Mutating a nanobody against the kexin P/Homo B domain

The target is the P/Homo B domain of Candida albicans kexin: VKPQAWYYSDIIEVNQTITTTPEQKAPSKRDSPQKIIHSSVNVSEKDLKIMNVERVEHITVKVNIDSTYRGRVGMRIISPTGVISDLATFRVNDASTRGFQNWTFMSVAHWGETGIGEWKVEVFVDDSKGDQVEINFKDWQFRIFGESID

The starting binder is a nanobody, numbered sequentially along its chain: QVQLVESGGGMVQPGGSLRLSCAASGFTGTFSSSSWVRRAPGKGPEWVSTIYSDGDYIDYADSVKGRFTISRDNAKNTLYLQMNSLKPEDTALYYCAKVGTSSSSFDIYWGQGTQVTVSS

Modelled complex:
């Protein structure tokens, strides 16, 4: 088995909120663009070389997100080459009000990428049901586990 | 210390069923999530399914929805994957992966895998 190597980001503060509007007021507002909270971290070649990471094997994203309806929260991460991981998908039966507290998502979708460049996260809400849902994306932290040259 | 041991793999004809198990030992807390990940010959890993500790929150890859069912038995500290209507493209080494509950840690534990082969 190859030696493990990894990269950690700092905690990335976001502190942005989405609140959906109840549907009953404006039927035509269903065509409005979906609201998305964006955040990113840039991973330099130097960062990965210092940490002896050659290739991505898996990643983790630890998040703090408050939500009035957890199953309405969506989240994805996009690698520097545009590969998308869906970290949280809509789950209509998850009506928890506890959100995601120090919650770690893992993805293997980026296996074999260099990992160098901008990694983008997007947090969004299912607003298709016409009720009011509020989410607050507080912060996240990113980690790459990878194959080592050494 | 923490050990994850998968079992239940084997050879089966297309359309058949298998039930995979992942027994966890050496862990004194709870896992925040437990996942199945598979690796087909010559390919990278593919996520299959995850069950989270909070509310029995479950998700599946599109390729397995309706055919596979993840479940757990907390009394036995065992994770399961019921695989029905198996196809040749389900042939892979199936791994159990679990995330620890420590808020200060990114601990991920992996098993050694169990082989599933679907062939006529």
């Amino acid at each position: 088995v190859k030696p493990q190597a990894w990269y950690y980001s700092d905690i990335i503060e976001v502190n942005q909120t989405i609140t959906t509007t109840p549907e009953q007021k404006a039927p035509s507002k269903r065509d409005s663009p979906q609201k998305i909270i964006h955040s990113s971290v840039n991973v330099s070649e130097k960062d990965l070389k210092i940490m002896n990471v050659e290739r991505v094997e898996h990643i983790t994203v630890k998040v703090n997100i408050d939500s009035t309806y957890r199953g309405r929260v969506g989240m994805r991460i996009i690698s520097p080459t545009g590969v998308i991981s869906d970290l949280a998908t809509f789950r209509v039966n998850d009506a928890s009000t506890r959100g995601f507290q120090n919650w770690t998502f893992m993805s293997v979708a980026h296996w074999g990428e260099t990992g160098i460049g901008e990694w983008k996260v997007e947090v969004f809400v299912d607003d298709s049901k016409g009720d009011q849902v509020e989410i607050n994306f507080k912060d996240w932290q990113f980690r790459i586990f990878g194959e080592s040259i050494d | 210390q923490v050990q994850l041991v998968e079992s239940g793999g084997g050879m089966v004809q297309p359309g058949g069923s298998l039930r995979l198990s992942c027994a966890a030992s050496g862990f004194t807390g709870t896992f925040s999530s437990s996942s199945w990940v598979r690796r087909a010959p010559g390919k990278g890993p593919e996520w299959v399914s995850t069950i989270y500790s909070d509310g029995d929150y479950i998700d599946y890859a599109d390729s397995v929805k309706g055919r596979f069912t993840i479940s757990r038995d907390n009394a036995k500290n065992t994770l399961y994957l019921q695989m029905n209507s198996l196809k040749p493209e389900d042939t892979a080494l199936y791994y159990c992966a679990k995330v620890g509950t420590s808020s200060s840690s990114f601990d991920i534990y992996w098993g050694q895998g169990t082989q599933v082969t679907v062939s006529s």

Each variant's structure and change in binding are predicted by computer, not measured.

The first mutant changes S to R at position 105, a CDR3 site with no lasting target contact. Predicted binding is essentially unchanged, so the starting design stays. The binder shifts, and its arginine rests against target W6 and forms a backbone hydrogen bond with it. Losses elsewhere, including a salt bridge to target R98, may offset this gain.

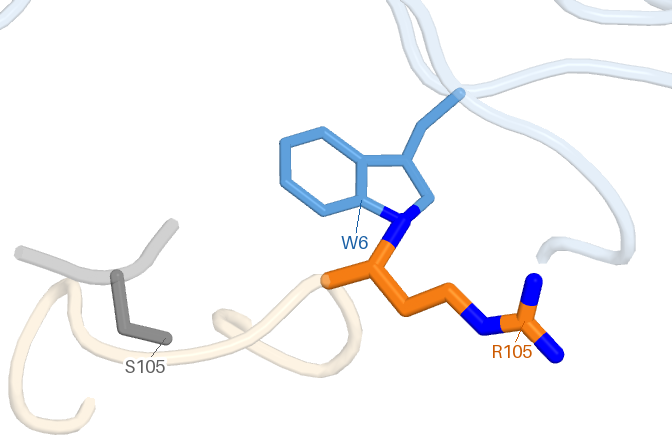
S to R at position 105 near target W6, with the old binder overlaid on the new pose, the old side chain gray, the new one orange and target residues blue. Here and below, any dashes link polar atoms that lie close in one sampled model; a bond that most other predictions lack is treated as absent in the text.

Next comes D to W at position 54, in CDR2. The aspartate touches target R70 and W103 and forms salt bridges with R70 and R98. This mutant is predicted to bind more weakly and is dropped. In a shifted pose, the tryptophan lies against target N102 and W103, which probably cannot make up for the lost charge pairing.

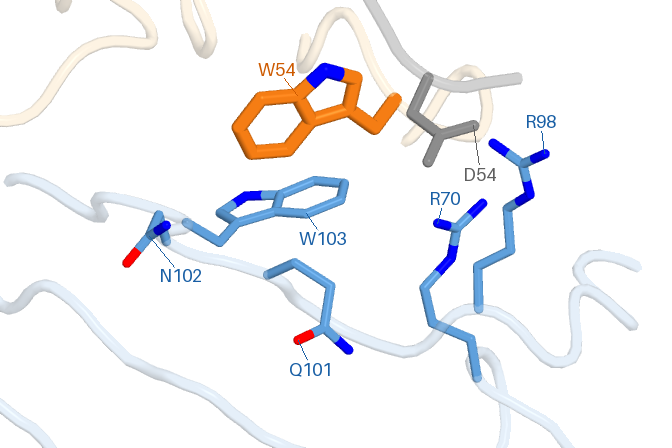
D to W at position 54, with target R70, R98, N102 and W103.

A triple mutant combines S to Q at position 32, T to D at position 101 and I to D at position 108. Of the old residues, only I108 in CDR3 consistently touches the target, at T60 and M106. The mutant outperforms the start in silico and becomes the best design so far. In CDR1, Q32 reaches target W103 and T104 and hydrogen-bonds to the T104 backbone. Binder D108 hydrogen-bonds to target H58, while binder D101 finds no regular partner. The new hydrogen bonds plausibly help, but no single mutation can take the credit.

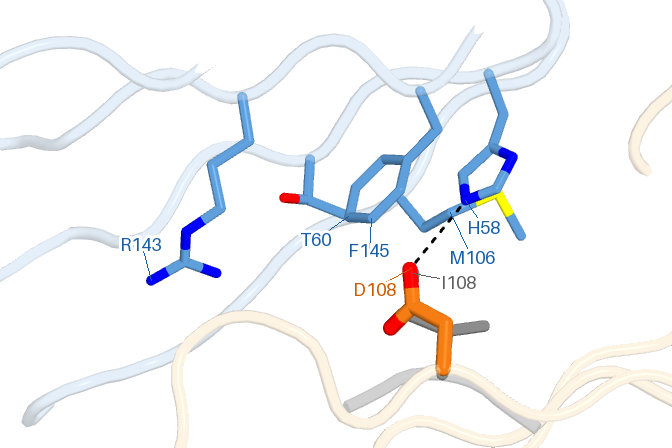
I to D at position 108, with target H58, T60, M106 and R143.

On this background, Y to H at position 57 replaces a CDR2 tyrosine lying against target R91, F100 and W103. Predicted binding is reduced, and the tyrosine stays. Histidine keeps those neighbors and hydrogen-bonds to target R91, so the local contacts do not explain the drop. Its more polar ring may suit this partly aromatic patch less well.

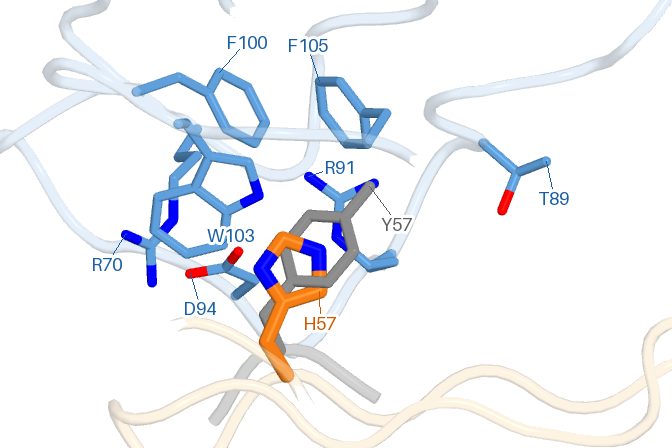
Y to H at position 57, with target R91, F100 and W103.

Another mutant joins Q to D at position 32, S to G at position 103 and S to L at position 105. Binder Q32 contacts target W103 and T104. Of the serines, S103 has no stable contact and S105 only grazes target R143. Predicted binding barely moves, and none of these mutations is kept. The aspartate still hydrogen-bonds to target T104, perhaps standing in for the glutamine, while the glycine and leucine make no lasting contact.

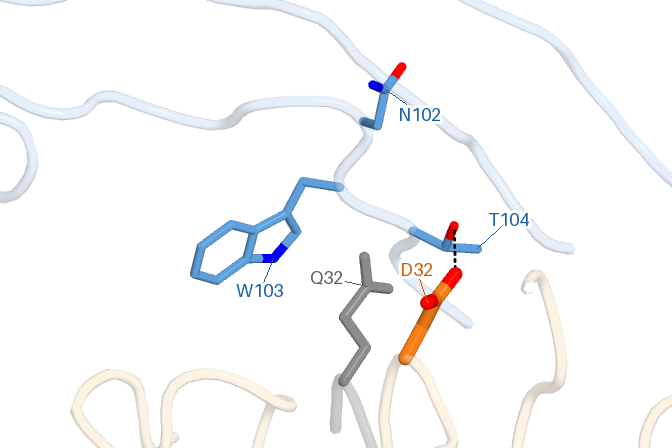
Q to D at position 32, with target N102, W103 and T104.

S to R at position 105 is then tried alone on the best design so far, where the serine brushes target R143. The mutation is expected to make little difference and is set aside. Arginine again engages target W6 and also hydrogen-bonds to the backbone of target Q4. Neighboring binder F106 loses its packing against target R143, so the loop seems to trade one contact for another.

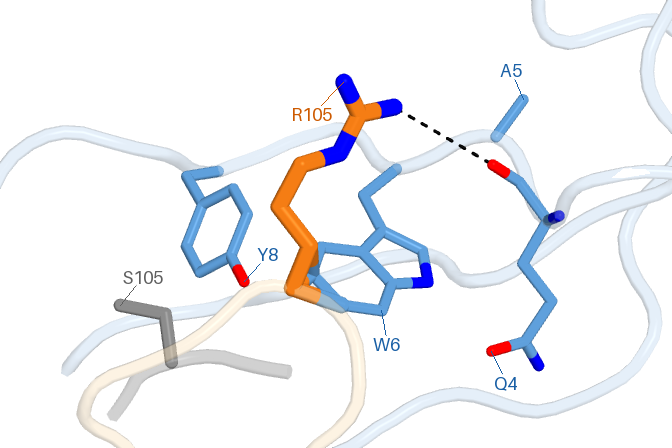
S to R at position 105 near target Q4 and W6, with the old binder overlaid on the new pose.

V to I at position 99 enlarges a CDR3 residue that sits against target T104. The mutant is predicted to bind more tightly and is carried forward. Isoleucine keeps the same partner, and binder D108 now also presses against target H58. The extra carbon probably fills the space more snugly while preserving the nonpolar, branched shape.

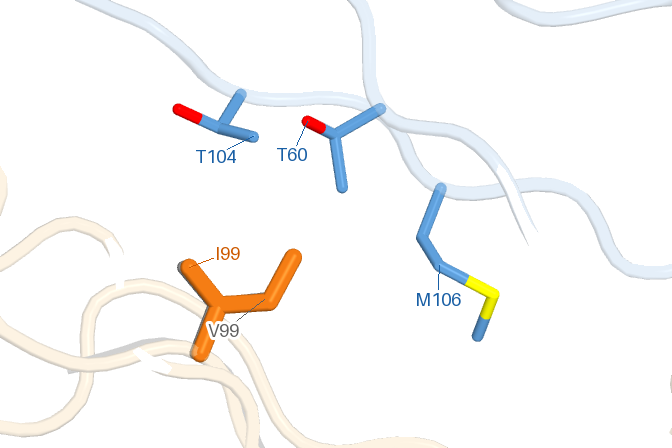
V to I at position 99, with target T60, T104 and M106.

With I99 in the binder, S to R at position 105 replaces a serine that has no consistent target partner. The mutant underperforms in silico and is discarded. Arginine once more packs against and hydrogen-bonds to target W6, while binder Q32 loses hydrogen bonds to target N102 and T104. Whether that loss causes the drop is unclear, but reaching W6 this way has brought no net gain in any background.

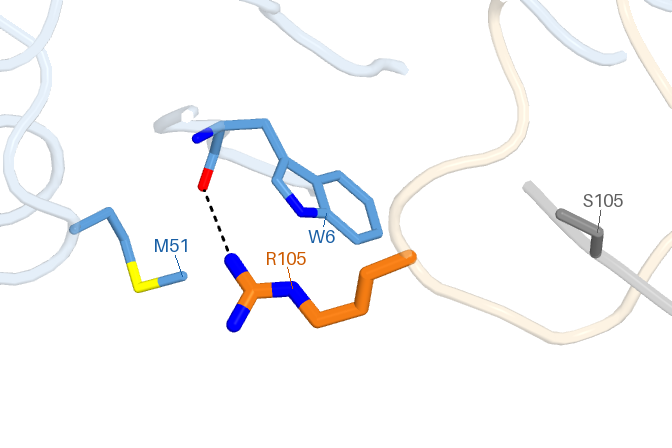
S to R at position 105 near target W6 and M51, with the old binder overlaid on the new pose.

The next mutation is Y to E at position 57. Here the tyrosine contacts target R70, R91, F100 and W103 and hydrogen-bonds to R91. The change is expected to hurt and is not kept. The binder moves, and glutamate forms salt bridges with both arginines, but it loses the aromatic contacts and sits near the negative charge of target D94. Repulsion and lost packing likely outweigh the new charge pairs.

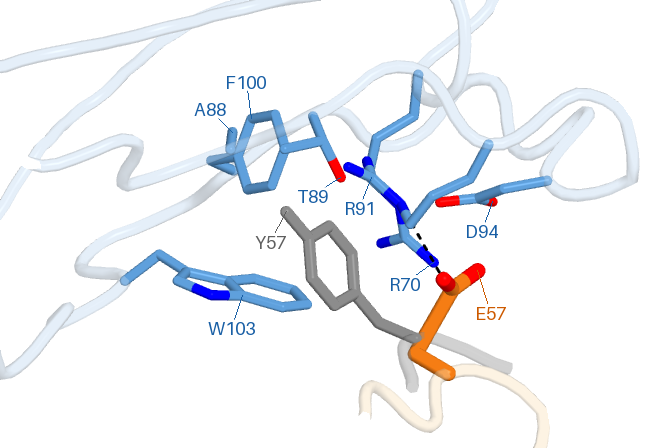
Y to E at position 57, with target R70, R91, D94, F100 and W103.

Y to M at position 52 alters a CDR2 residue resting on target W103 and F105. Predicted binding falls, so the tyrosine is retained. Methionine touches the same residues, which suggests that shape matters: a flexible chain may fit these aromatic residues less well than a flat, rigid ring does.

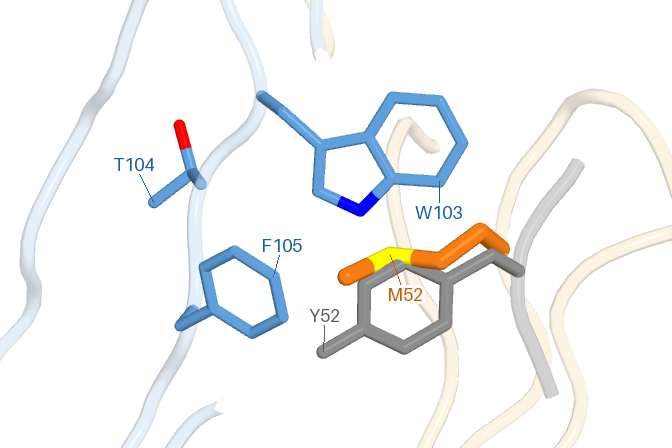
Y to M at position 52, with target W103, T104 and F105.

In CDR3, F to W at position 106 replaces a residue that leans on target K62 and R143 and makes a backbone hydrogen bond to R143. The mutant performs about the same in silico, and the phenylalanine stays. Tryptophan contacts target W6, Q141 and R143 but gives up K62 and the hydrogen bond, apparently an even exchange.

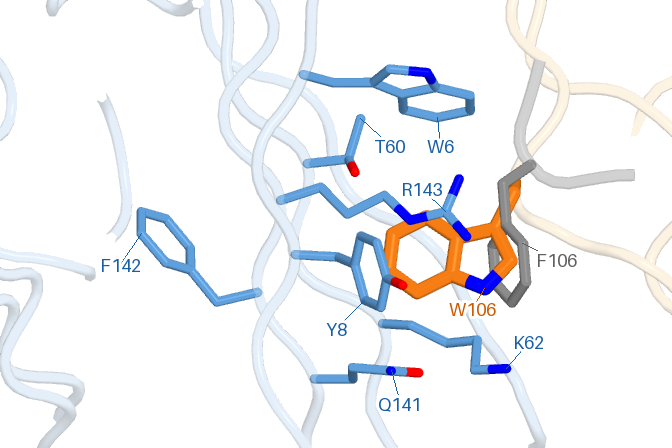
F to W at position 106, with target W6, K62, Q141 and R143.

Y to V at position 57 removes the ring that touches target R70, R91, F100 and W103. Predicted binding holds roughly level, and the best design so far is unchanged. Valine still meets target R91 and W103. Taken with the histidine and glutamate mutants, this suggests that nonpolar surface matters more here than a ring or a hydrogen bond.

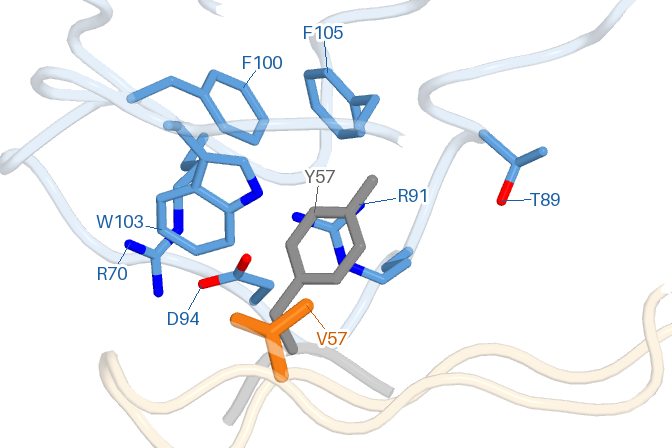
Y to V at position 57, with target R70, R91, F100 and W103.

S to L at position 33 changes a CDR1 serine that only skims target T104. Predicted binding is slightly improved, making this the best design so far. Leucine spans target T104, F105 and M106, and binder I99 and W110 gain contacts with target H58. Added nonpolar packing along the target strand is the likely benefit, perhaps tempered by binder Q32 losing its hydrogen bonds to target N102 and T104.

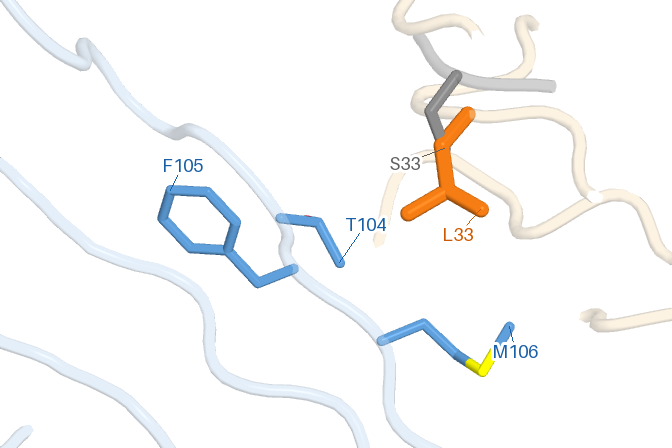
S to L at position 33, with target T104, F105 and M106.

D to W at position 54 is now made in this design, where the aspartate forms a salt bridge with target R70 and touches W103. The mutant is predicted to bind far more weakly and is rejected. Tryptophan contacts target R70, R91, D94, F100 and W103, but the binder shifts and its Y52 loses contact with W103. As before, the likely cost is a lost salt bridge together with bulk that the original pose cannot accommodate.

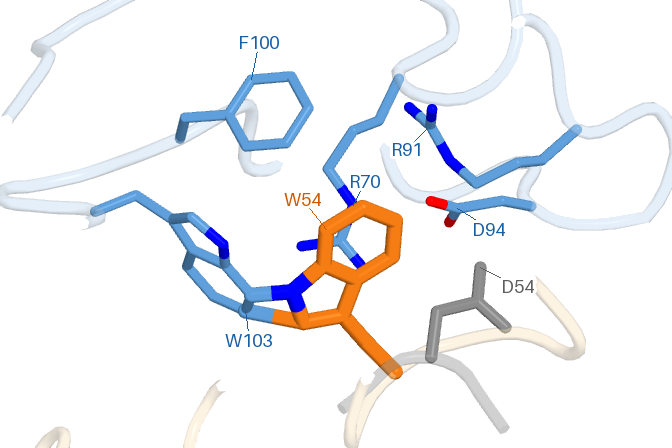
D to W at position 54 near target R70, R91, F100 and W103, with the old binder overlaid on the new pose.

A further mutant combines Y to V at position 57, F to S at position 106 and D to S at position 108. Beforehand, the tyrosine touches target R70, R91, F100 and W103, and the phenylalanine touches target W6. The aspartate hydrogen-bonds to target H58, contacts F145 and forms a salt bridge with R143. Predicted binding is about the same, and the mutations are not adopted. In a shifted pose, valine keeps target R91 and W103, binder S106 hydrogen-bonds to target K62 and R143, and binder S108 retains target H58 and F145. These contacts may compensate for those lost, though the individual effects cannot be separated.

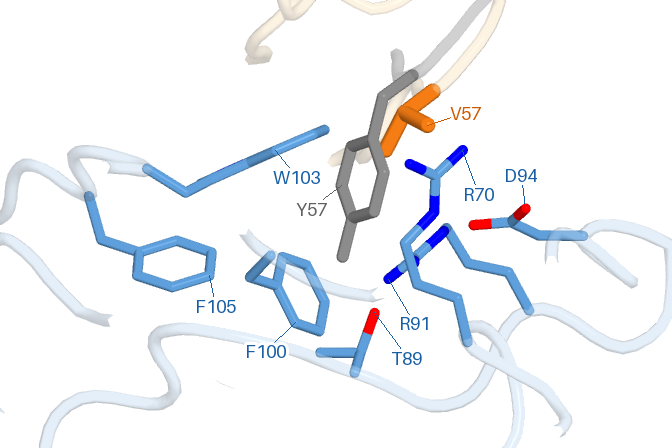
Y to V at position 57 in the combined mutant, with target R70, R91, F100 and W103.

The best design overall carries S to Q at position 32, S to L at position 33, V to I at position 99, T to D at position 101 and I to D at position 108. Its interface is confidently modelled, and it is predicted to bind far more tightly than the start: QVQLVESGGGMVQPGGSLRLSCAASGFTGTFQLSSWVRRAPGKGPEWVSTIYSDGDYIDYADSVKGRFTISRDNAKNTLYLQMNSLKPEDTALYYCAKIGDSSSSFDDYWGQGTQVTVSS

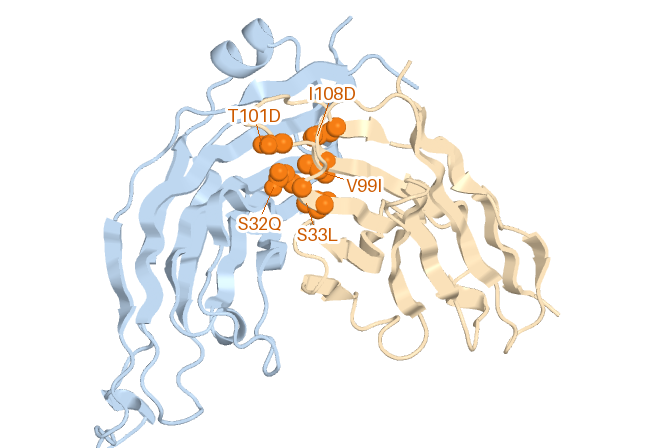
The whole final complex, with the target pale blue, the binder pale orange and side chains that differ from the start as orange spheres.

Against this target, the predictions favor nonpolar packing along the strand from W103 to M106, supplied by an aromatic ring at binder position 52, isoleucine at 99 and, more modestly, leucine at 33. Beside these, they favor a small acidic residue at 54 to pair with target R70, and tyrosine or valine at 57 against target R91 and W103. Binder framework residues V37, P45 and W110 cover the patch at target V108 and W111. Polar residues at binder positions 32 and 108, facing target T104 and H58 respectively, also appear suitable, although that evidence comes only from combined mutations. Position 106 tolerates some variation.

The predictions argue against tryptophan at binder position 54, methionine at 52, and histidine or glutamate at 57, while arginine at 105 is neutral at best. They favor added contacts that leave the existing packing and charge pairing largely intact.